KhpA is a bacterial RNA-binding protein, and the sequence used here may be a single domain of it. The site of interest spans strands, neighbouring loops and parts of helices. The binder is a nanobody of 120 residues.

Target sequence: MAVEELVSYIVKGLVDSPDHVLVNKVEGESTIMLELVVHPDDVELVRGEGGETLRHLKAVVSAASGRRKAILELMDGGSESSGEE

Starting nanobody: QVQLQESGGGLVQPGGSLRLSCAASGSFKGLRAMGWYRQDPGKGRELVALIYIDGATNYAGSVKGRFTISRDNAKNTVYLEMSSLKPEDTAVYYCNAYRAGPFGLYIIFWGQGTQVTVSS

The two are predicted to dock like this:
Amino acid sequence: MAVEELVSYIVKGLVDSPDHVLVNKVEGESTIMLELVVHPDDVELVRGEGGETLRHLKAVVSAASGRRKAILELMDGGSESSGEE
Amino acid sequence: QVQLQESGGGLVQPGGSLRLSCAASGSFKGLRAMGWYRQDPGKGRELVALIYIDGATNYAGSVKGRFTISRDNAKNTVYLEMSSLKPEDTAVYYCNAYRAGPFGLYIIFWGQGTQVTVSS
Repeated sequence: MAVEELVSYIVKGLVDSPDHVLVNKVEGESTIMLELVVHPDDVELVRGEGGETLRHLKAVVSAASGRRKAILELMDGGSESSGEE
Repeated sequence: QVQLQESGGGLVQPGGSLRLSCAASGSFKGLRAMGWYRQDPGKGRELVALIYIDGATNYAGSVKGRFTISRDNAKNTVYLEMSSLKPEDTAVYYCNAYRAGPFGLYIIFWGQGTQVTVSS
């Protein structure tokens, strides 16, 4: 199972709107960037209290990536619903 | 397959406005979302805005309140209205689309990009 499939599978299990879960993979020489988008109402579910859930997701991605370092980023403007207007 | 063509980029002064268009053609069966990403020279691509098939939208924090994404379903076209433009908005803007694929995955389509330059 590719790491982007793993992320998609896990996140769809965490959210209320699994049909809005999108994972984009950007491959570099030494890294894999996974860009995660979820429904705006699900951002806090993915982030979790104190960011704990997202931190655990990032750890799972890092452990599952094999040779290259995989980096998970929540692209849903994760900062916008919690900070900026 | 989906084919995407961006237009509307150009040179604009700080504080100015632009409207980007992304015309889509081809098969739209299973379309889930369309949107805009941008890429600064030497950096990775960042999400700017997405609009889902059900009308929900998602914006990057850096553009919230200044940019508006909309979709004209009759023309299969997505728009990005950009206002209060800043030099840091300078980038190549890429339209993309997400279609449902097999096994719960998505097929992602990208346009060729349109340059937006914000400079005095």

All structures and binding outcomes here come from computation, and none has been measured. Residues are numbered sequentially along each chain, not by an antibody scheme. Each variant carries replacements in the nanobody and is compared with the working design, the best so far.

What does Y52E + N58K do? Both positions lie in CDR2, and their contacts are unknown because the starting design has no reliable pose.

Prediction: Computed binding goes down, and the pair is dropped. The variant has no reliable pose either, so contacts offer no explanation.

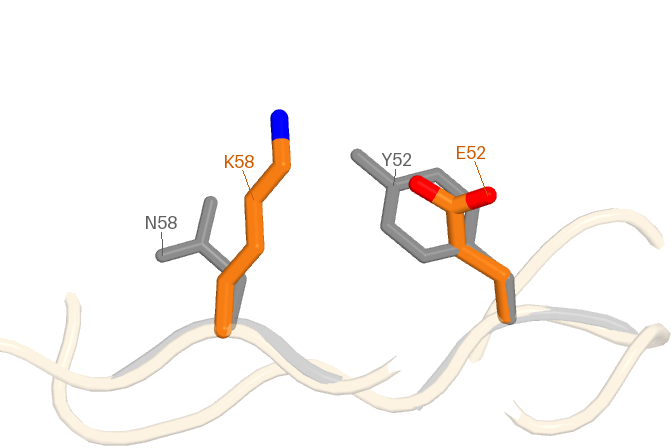
Y52E + N58K, with the old binder laid onto the new pose, old side chains gray and new ones orange; target residues, blue in these close-ups, are too distant to appear. In every panel, a dashed line is a polar contact in that particular model; a bond that most other predictions lack is treated as absent in the text.

What happens with Y106N, which swaps a CDR3 tyrosine with no known contacts for a small amide?

Prediction: Computed binding goes up, and this becomes the working design. A credible pose emerges, with Asn106 lying against target Leu22 and hydrogen bonding to the backbone of target Val23. A short amide probably suits this strand edge, where a bulky ring may not fit.

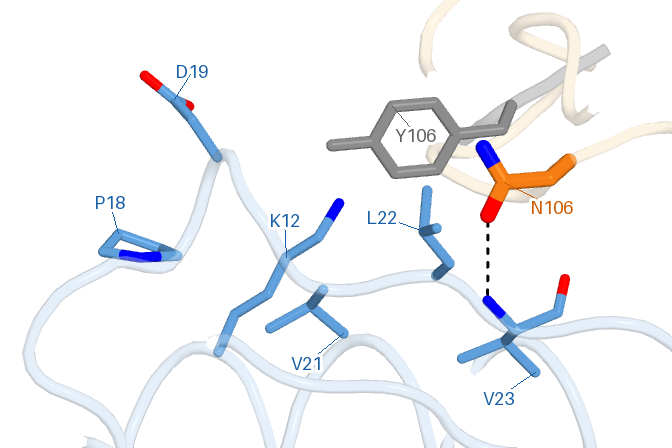
Y106N, with target residues including Val21, Leu22 and Val23.

How does Y52I + D54Q fare? In CDR2, Tyr52 rests on target His20 and Leu22 and hydrogen bonds to the His20 backbone, while Asp54 also hydrogen bonds to that histidine.

Prediction: Computed binding goes down sharply, and the pair is discarded. No dependable pose remains. Disturbing the hold on His20 is a plausible cause, though the blame cannot be divided between the replacements.

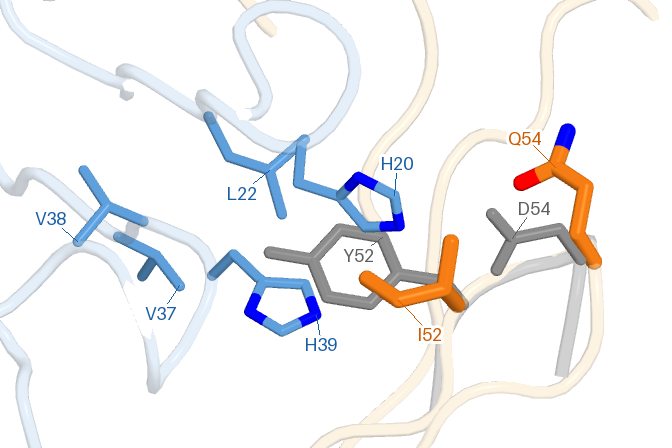
Y52I + D54Q laid onto the earlier pose, with target His20, Leu22 and Val37.

And Y52L alone, which puts a branched hydrocarbon where the tyrosine meets target His20 and Leu22?

Prediction: Again computed binding goes far down, and Tyr52 stays. The pose becomes uncertain. Leucine has neither a flat ring nor a hydroxyl, so hydrophobic character alone seems insufficient here.

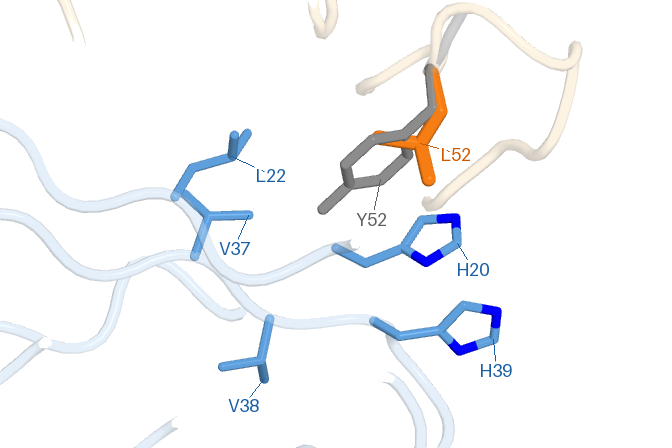
Y52L laid onto the earlier pose, with target His20, Leu22 and Val37.

What about Y52S + L105I? Serine puts a hydroxyl on a much shorter side chain at the His20 contact, and isoleucine replaces a CDR3 leucine that touches target Glu4 and Glu5.

Prediction: Computed binding goes down steeply, so neither is kept. The variant lacks a trustworthy pose. Serine probably cannot span the distance tyrosine does, but the effect of Ile105 is not isolated.

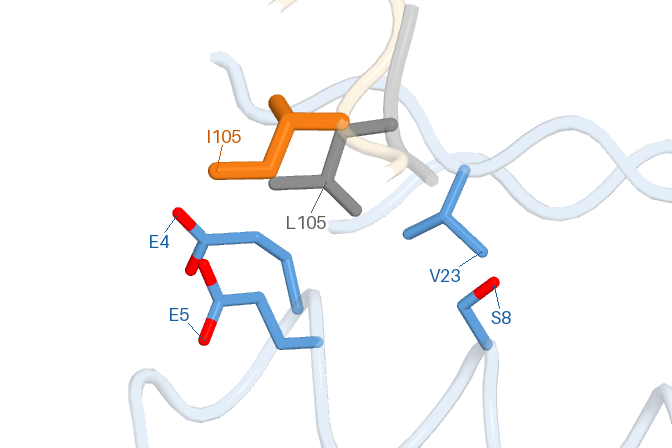
The L105I replacement, with target Glu4, Glu5, Ser8 and Val23.

What follows from Y52F, which keeps the ring that lies on target His20 and Leu22 but removes its hydroxyl?

Prediction: Computed binding goes down, and the tyrosine is retained. Phe52 still touches both residues but makes no bond to the His20 backbone. The nanobody's Arg32, Asn58 and Asn106 also lose hydrogen bonds to the backbone of target Asp19, Val38 and Val23, respectively, and Arg32 comes near the like charge of target Lys12. The ring apparently supports the pose, while the hydroxyl helps align it.

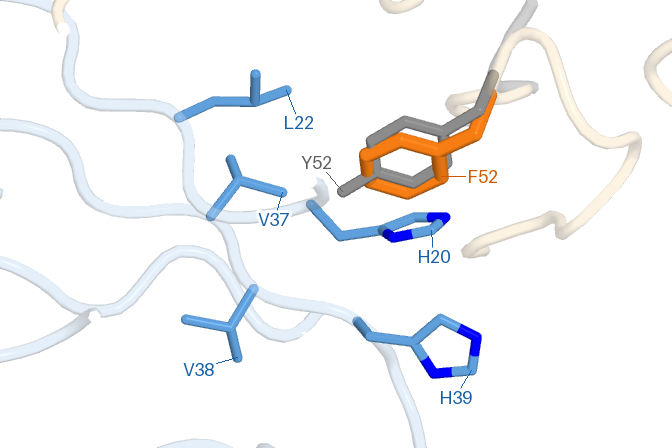
Y52F, with target His20, Leu22 and Val37.

What is the effect of L105A, which trims the CDR3 side chain touching target Glu4 and Glu5?

Prediction: Computed binding holds about level, and the working design keeps Leu105. Alanine retains only the Glu5 contact, suggesting that bulk against this charged helix surface contributes little.

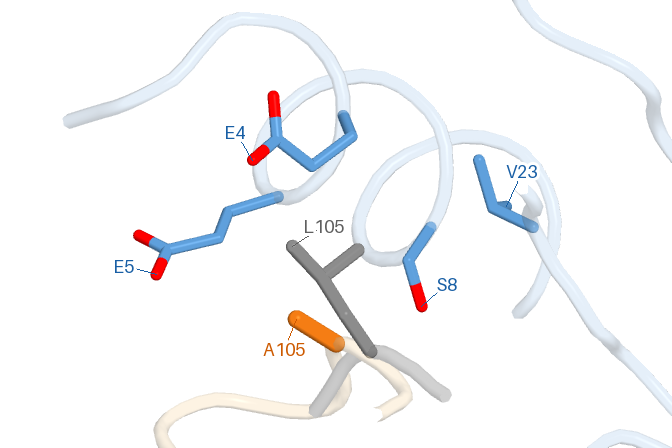
L105A, with target Glu4, Glu5, Ser8 and Val23.

How does F103Y compare, adding a hydroxyl to the CDR3 ring that rests on target Glu5?

Prediction: There is no clear change in computed binding, so Phe103 remains. The tyrosine only grazes Glu5, and its hydroxyl finds no partner on the target.

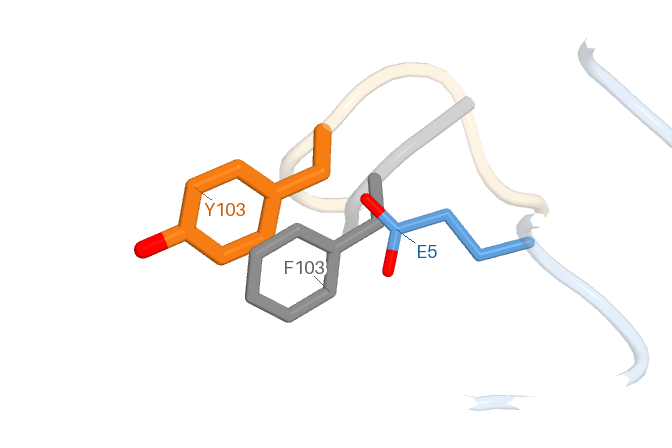
F103Y, with target Glu5.

What does Y52D do, placing a short acid where the tyrosine contacts target His20 and Leu22?

Prediction: Computed binding goes down heavily, and the variant is set aside. Its pose is unresolved. Aspartate lacks the ring and cannot normally donate a hydrogen bond, so it probably fills neither of tyrosine's roles.

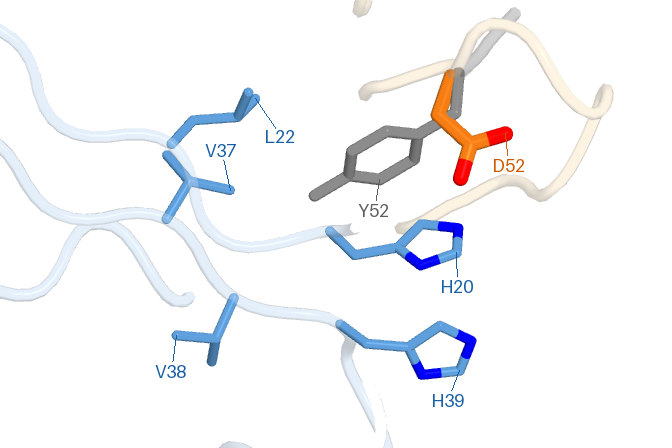
Y52D laid onto the earlier pose, with target His20, Leu22 and Val37.

What happens when Y98F removes the hydroxyl from a CDR3 tyrosine lying against target Leu22?

Prediction: Down goes computed binding, and Tyr98 is kept. The Leu22 contact survives, but the nanobody's Arg32 moves close to target Lys12, where the positive charges may repel. The hydroxyl had no hydrogen bond to the target, so any role it plays is probably indirect.

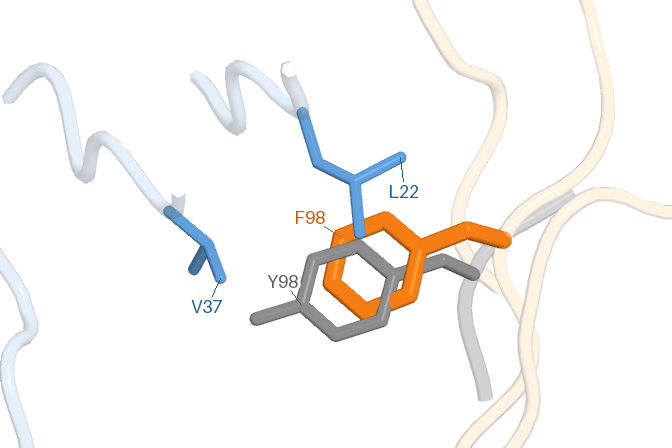
Y98F, with target Leu22 and Val37.

What comes of I108V, which shortens by one carbon a CDR3 side chain touching target Asn24?

Prediction: Computed binding goes up, and Val108 joins the working design. Valine still touches Asn24, while the nanobody loses the Gly104 backbone bond to target Lys12 and the Leu105 contact with target Glu5. The smaller residue may let the loop settle differently, but these contacts do not explain the gain.

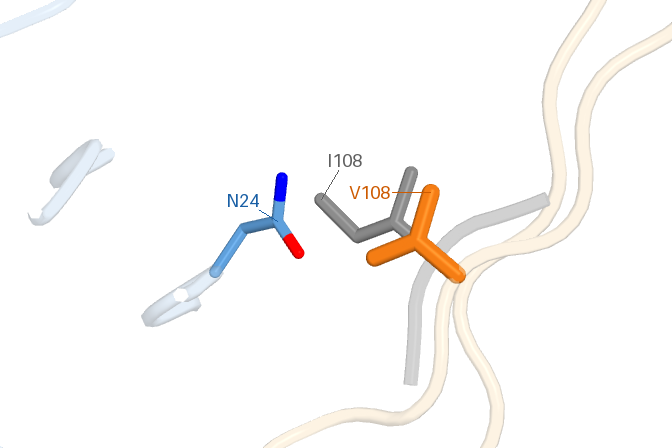
I108V, with target Asn24.

How does D54E + G104A perform? Asp54 hydrogen bonds to target His20, and Gly104 in CDR3 uses its backbone to bond with target Ser8.

Prediction: This pair sends computed binding down and is not adopted. Both bonds persist, and Glu54 also presses against His20. Elsewhere, the nanobody loses the Arg32 bond to the target Val21 backbone, along with the Leu105 contact and Asn106 backbone pairing at target Val23. Either enlarged residue could be nudging the nanobody off the strand.

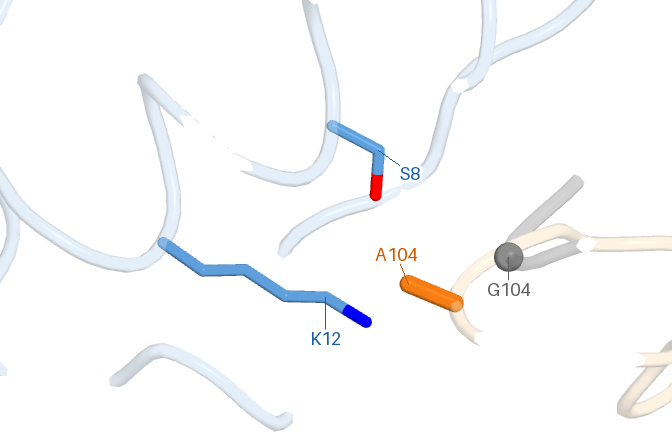
The G104A replacement, with target Ser8 and Lys12.

What about Y98L + N106V? Both original residues touch target Leu22, and Asn106 bonds to the target Val23 backbone through its side chain and its own backbone.

Prediction: Computed binding goes down by a wide margin, and both originals stay. No convincing pose is found. Valine cannot form side-chain hydrogen bonds and leucine covers less surface than tyrosine, so either or both may be responsible.

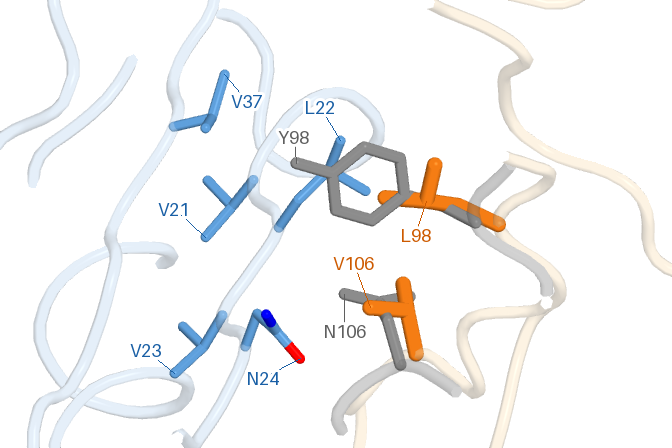
Y98L + N106V, with target residues including Leu22, Val23 and Asn24.

What does A56V do to a CDR2 position that only brushes target His20?

Prediction: Computed binding goes up, and the replacement is carried forward. Val56 sits against both His20 and His39 of the target. Its extra methyl groups probably fill space beside the histidine rings that alanine leaves empty.

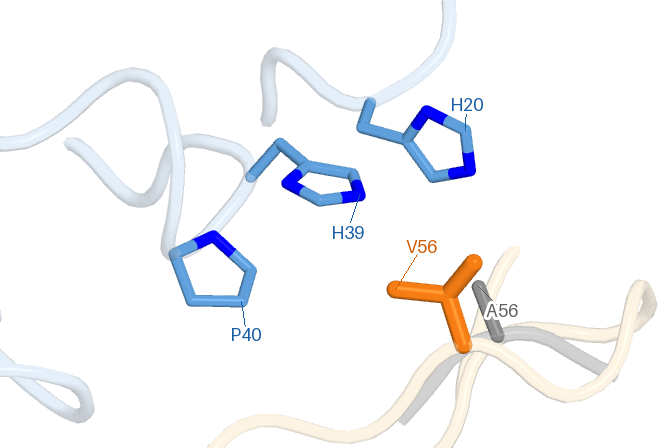
A56V, with target His20, His39 and Pro40.

What if F103G removes the side chain resting on target Glu5 altogether?

Prediction: Computed binding is essentially unchanged, and the working design stands. Gly103 has no lasting target contact, and the nanobody's framework Tyr37 loses touch with target Met75. Neither contact appears essential.

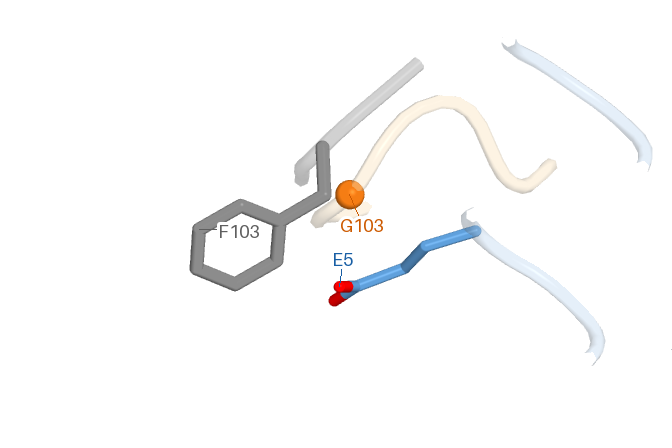
F103G, with target Glu5.

And F103L, which offers target Glu5 an aliphatic side chain in place of the ring?

Prediction: Computed binding stays about where it was, and Phe103 is left in place. Leucine keeps the Glu5 contact. With tyrosine, glycine and leucine all tolerated, this position seems peripheral.

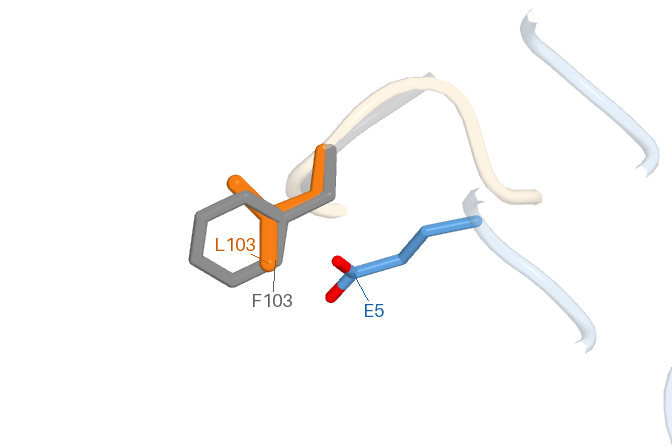
F103L, with target Glu5.

How does N58H + R99L fare? Asn58 in CDR2 bonds to the backbone of target Val38 and touches target Pro40, whereas Arg99 in CDR3 has no persistent target contact.

Prediction: Computed binding goes up, and both replacements enter the working design. His58 preserves the asparagine's contacts, and also lies against target Asp76 and bonds to its backbone. Leu99 makes no lasting contact. Histidine's larger polar ring is a plausible source of the gain, but removing arginine's charge could also matter, and neither is tested alone.

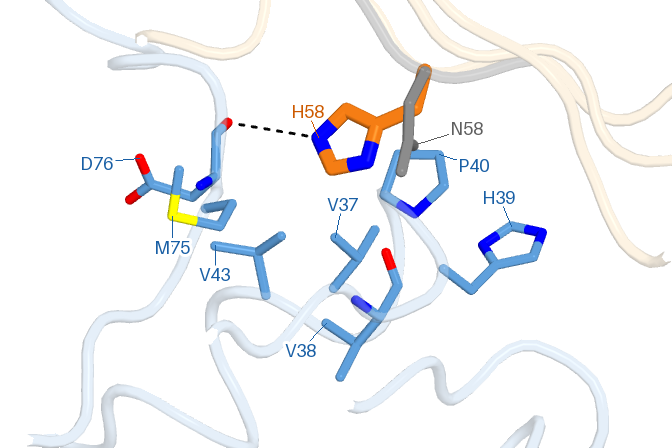
The N58H replacement, with target residues including Val38, Pro40 and Asp76.

What results from A33R, which puts a long, charged side chain at a CDR1 position just skimming target Leu22?

Prediction: Computed binding goes down drastically, so Ala33 stays. The variant has no reliable pose. Arginine is probably too large and polar for the space beside this leucine.

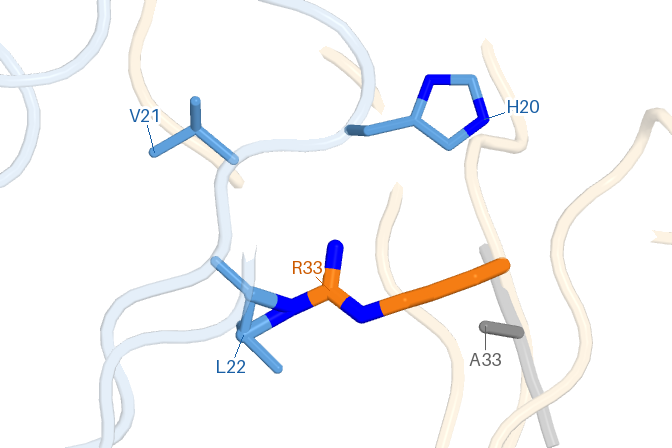
A33R, with target His20, Val21 and Leu22.

What does L50F do to a CDR2 position in faint contact with target Leu22 and Val37?

Prediction: Computed binding goes a long way down, and Leu50 is retained. Phe50 makes fuller contact with both residues, and the nanobody regains the Gly104 bond to target Lys12 and the Leu105 contact with target Glu5. However, Asn106 loses its backbone pairing with target Val23. The ring may wedge the strand away from CDR3, at a cost the added contacts do not repay.

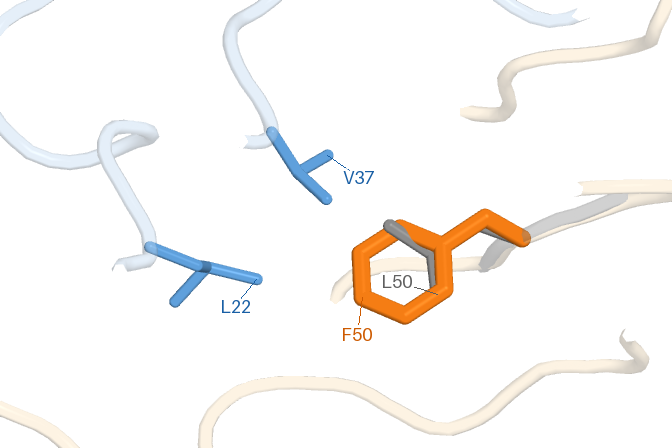
L50F, with target Leu22 and Val37.

The best design overall carries A56V + N58H + R99L + Y106N + I108V. Its computed binding is far above that of the start, and its interface is modelled with confidence.

Final nanobody: QVQLQESGGGLVQPGGSLRLSCAASGSFKGLRAMGWYRQDPGKGRELVALIYIDGVTHYAGSVKGRFTISRDNAKNTVYLEMSSLKPEDTAVYYCNAYLAGPFGLNIVFWGQGTQVTVSS

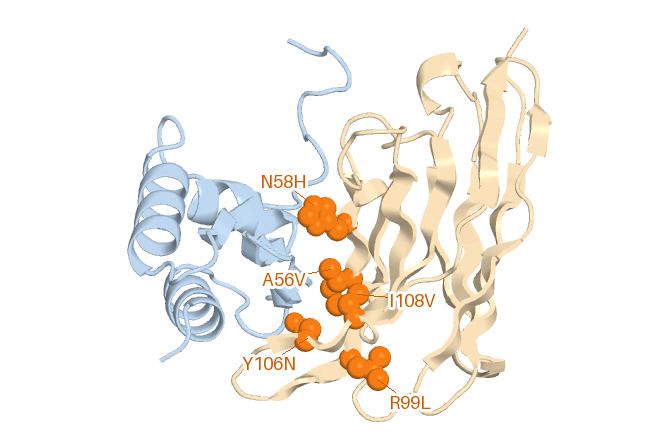
The whole final complex, with the target pale blue, the nanobody pale orange and side chains that differ from the start as orange spheres.

The predictions favor a binder that surrounds target Leu22 and hydrogen bonds to the backbone nearby. On the nanobody, that means a short amide at 106 for target Val23, tyrosine's ring and hydroxyl at 52 for target His20, and tyrosine at 98 against Leu22. Arg32 bonds to the backbone of target Asp19 and Val21, and Asp54 to His20, though neither is tested alone. Valine is favored at 56, beside the target histidines, and at 108, beside target Asn24. Histidine at 58, tested only together with Leu99, reaches target Val38, Pro40 and Asp76.

Position 103 tolerates varied side chains and 105 tolerates trimming, so contacts with target Glu4 and Glu5 seem to offer little. The predictions argue against replacing Tyr52, adding bulk at 33 or 50, enlarging 54 and 104 together, and changes that bring the nanobody's Arg32 toward target Lys12 or break the backbone pairing with target Val23.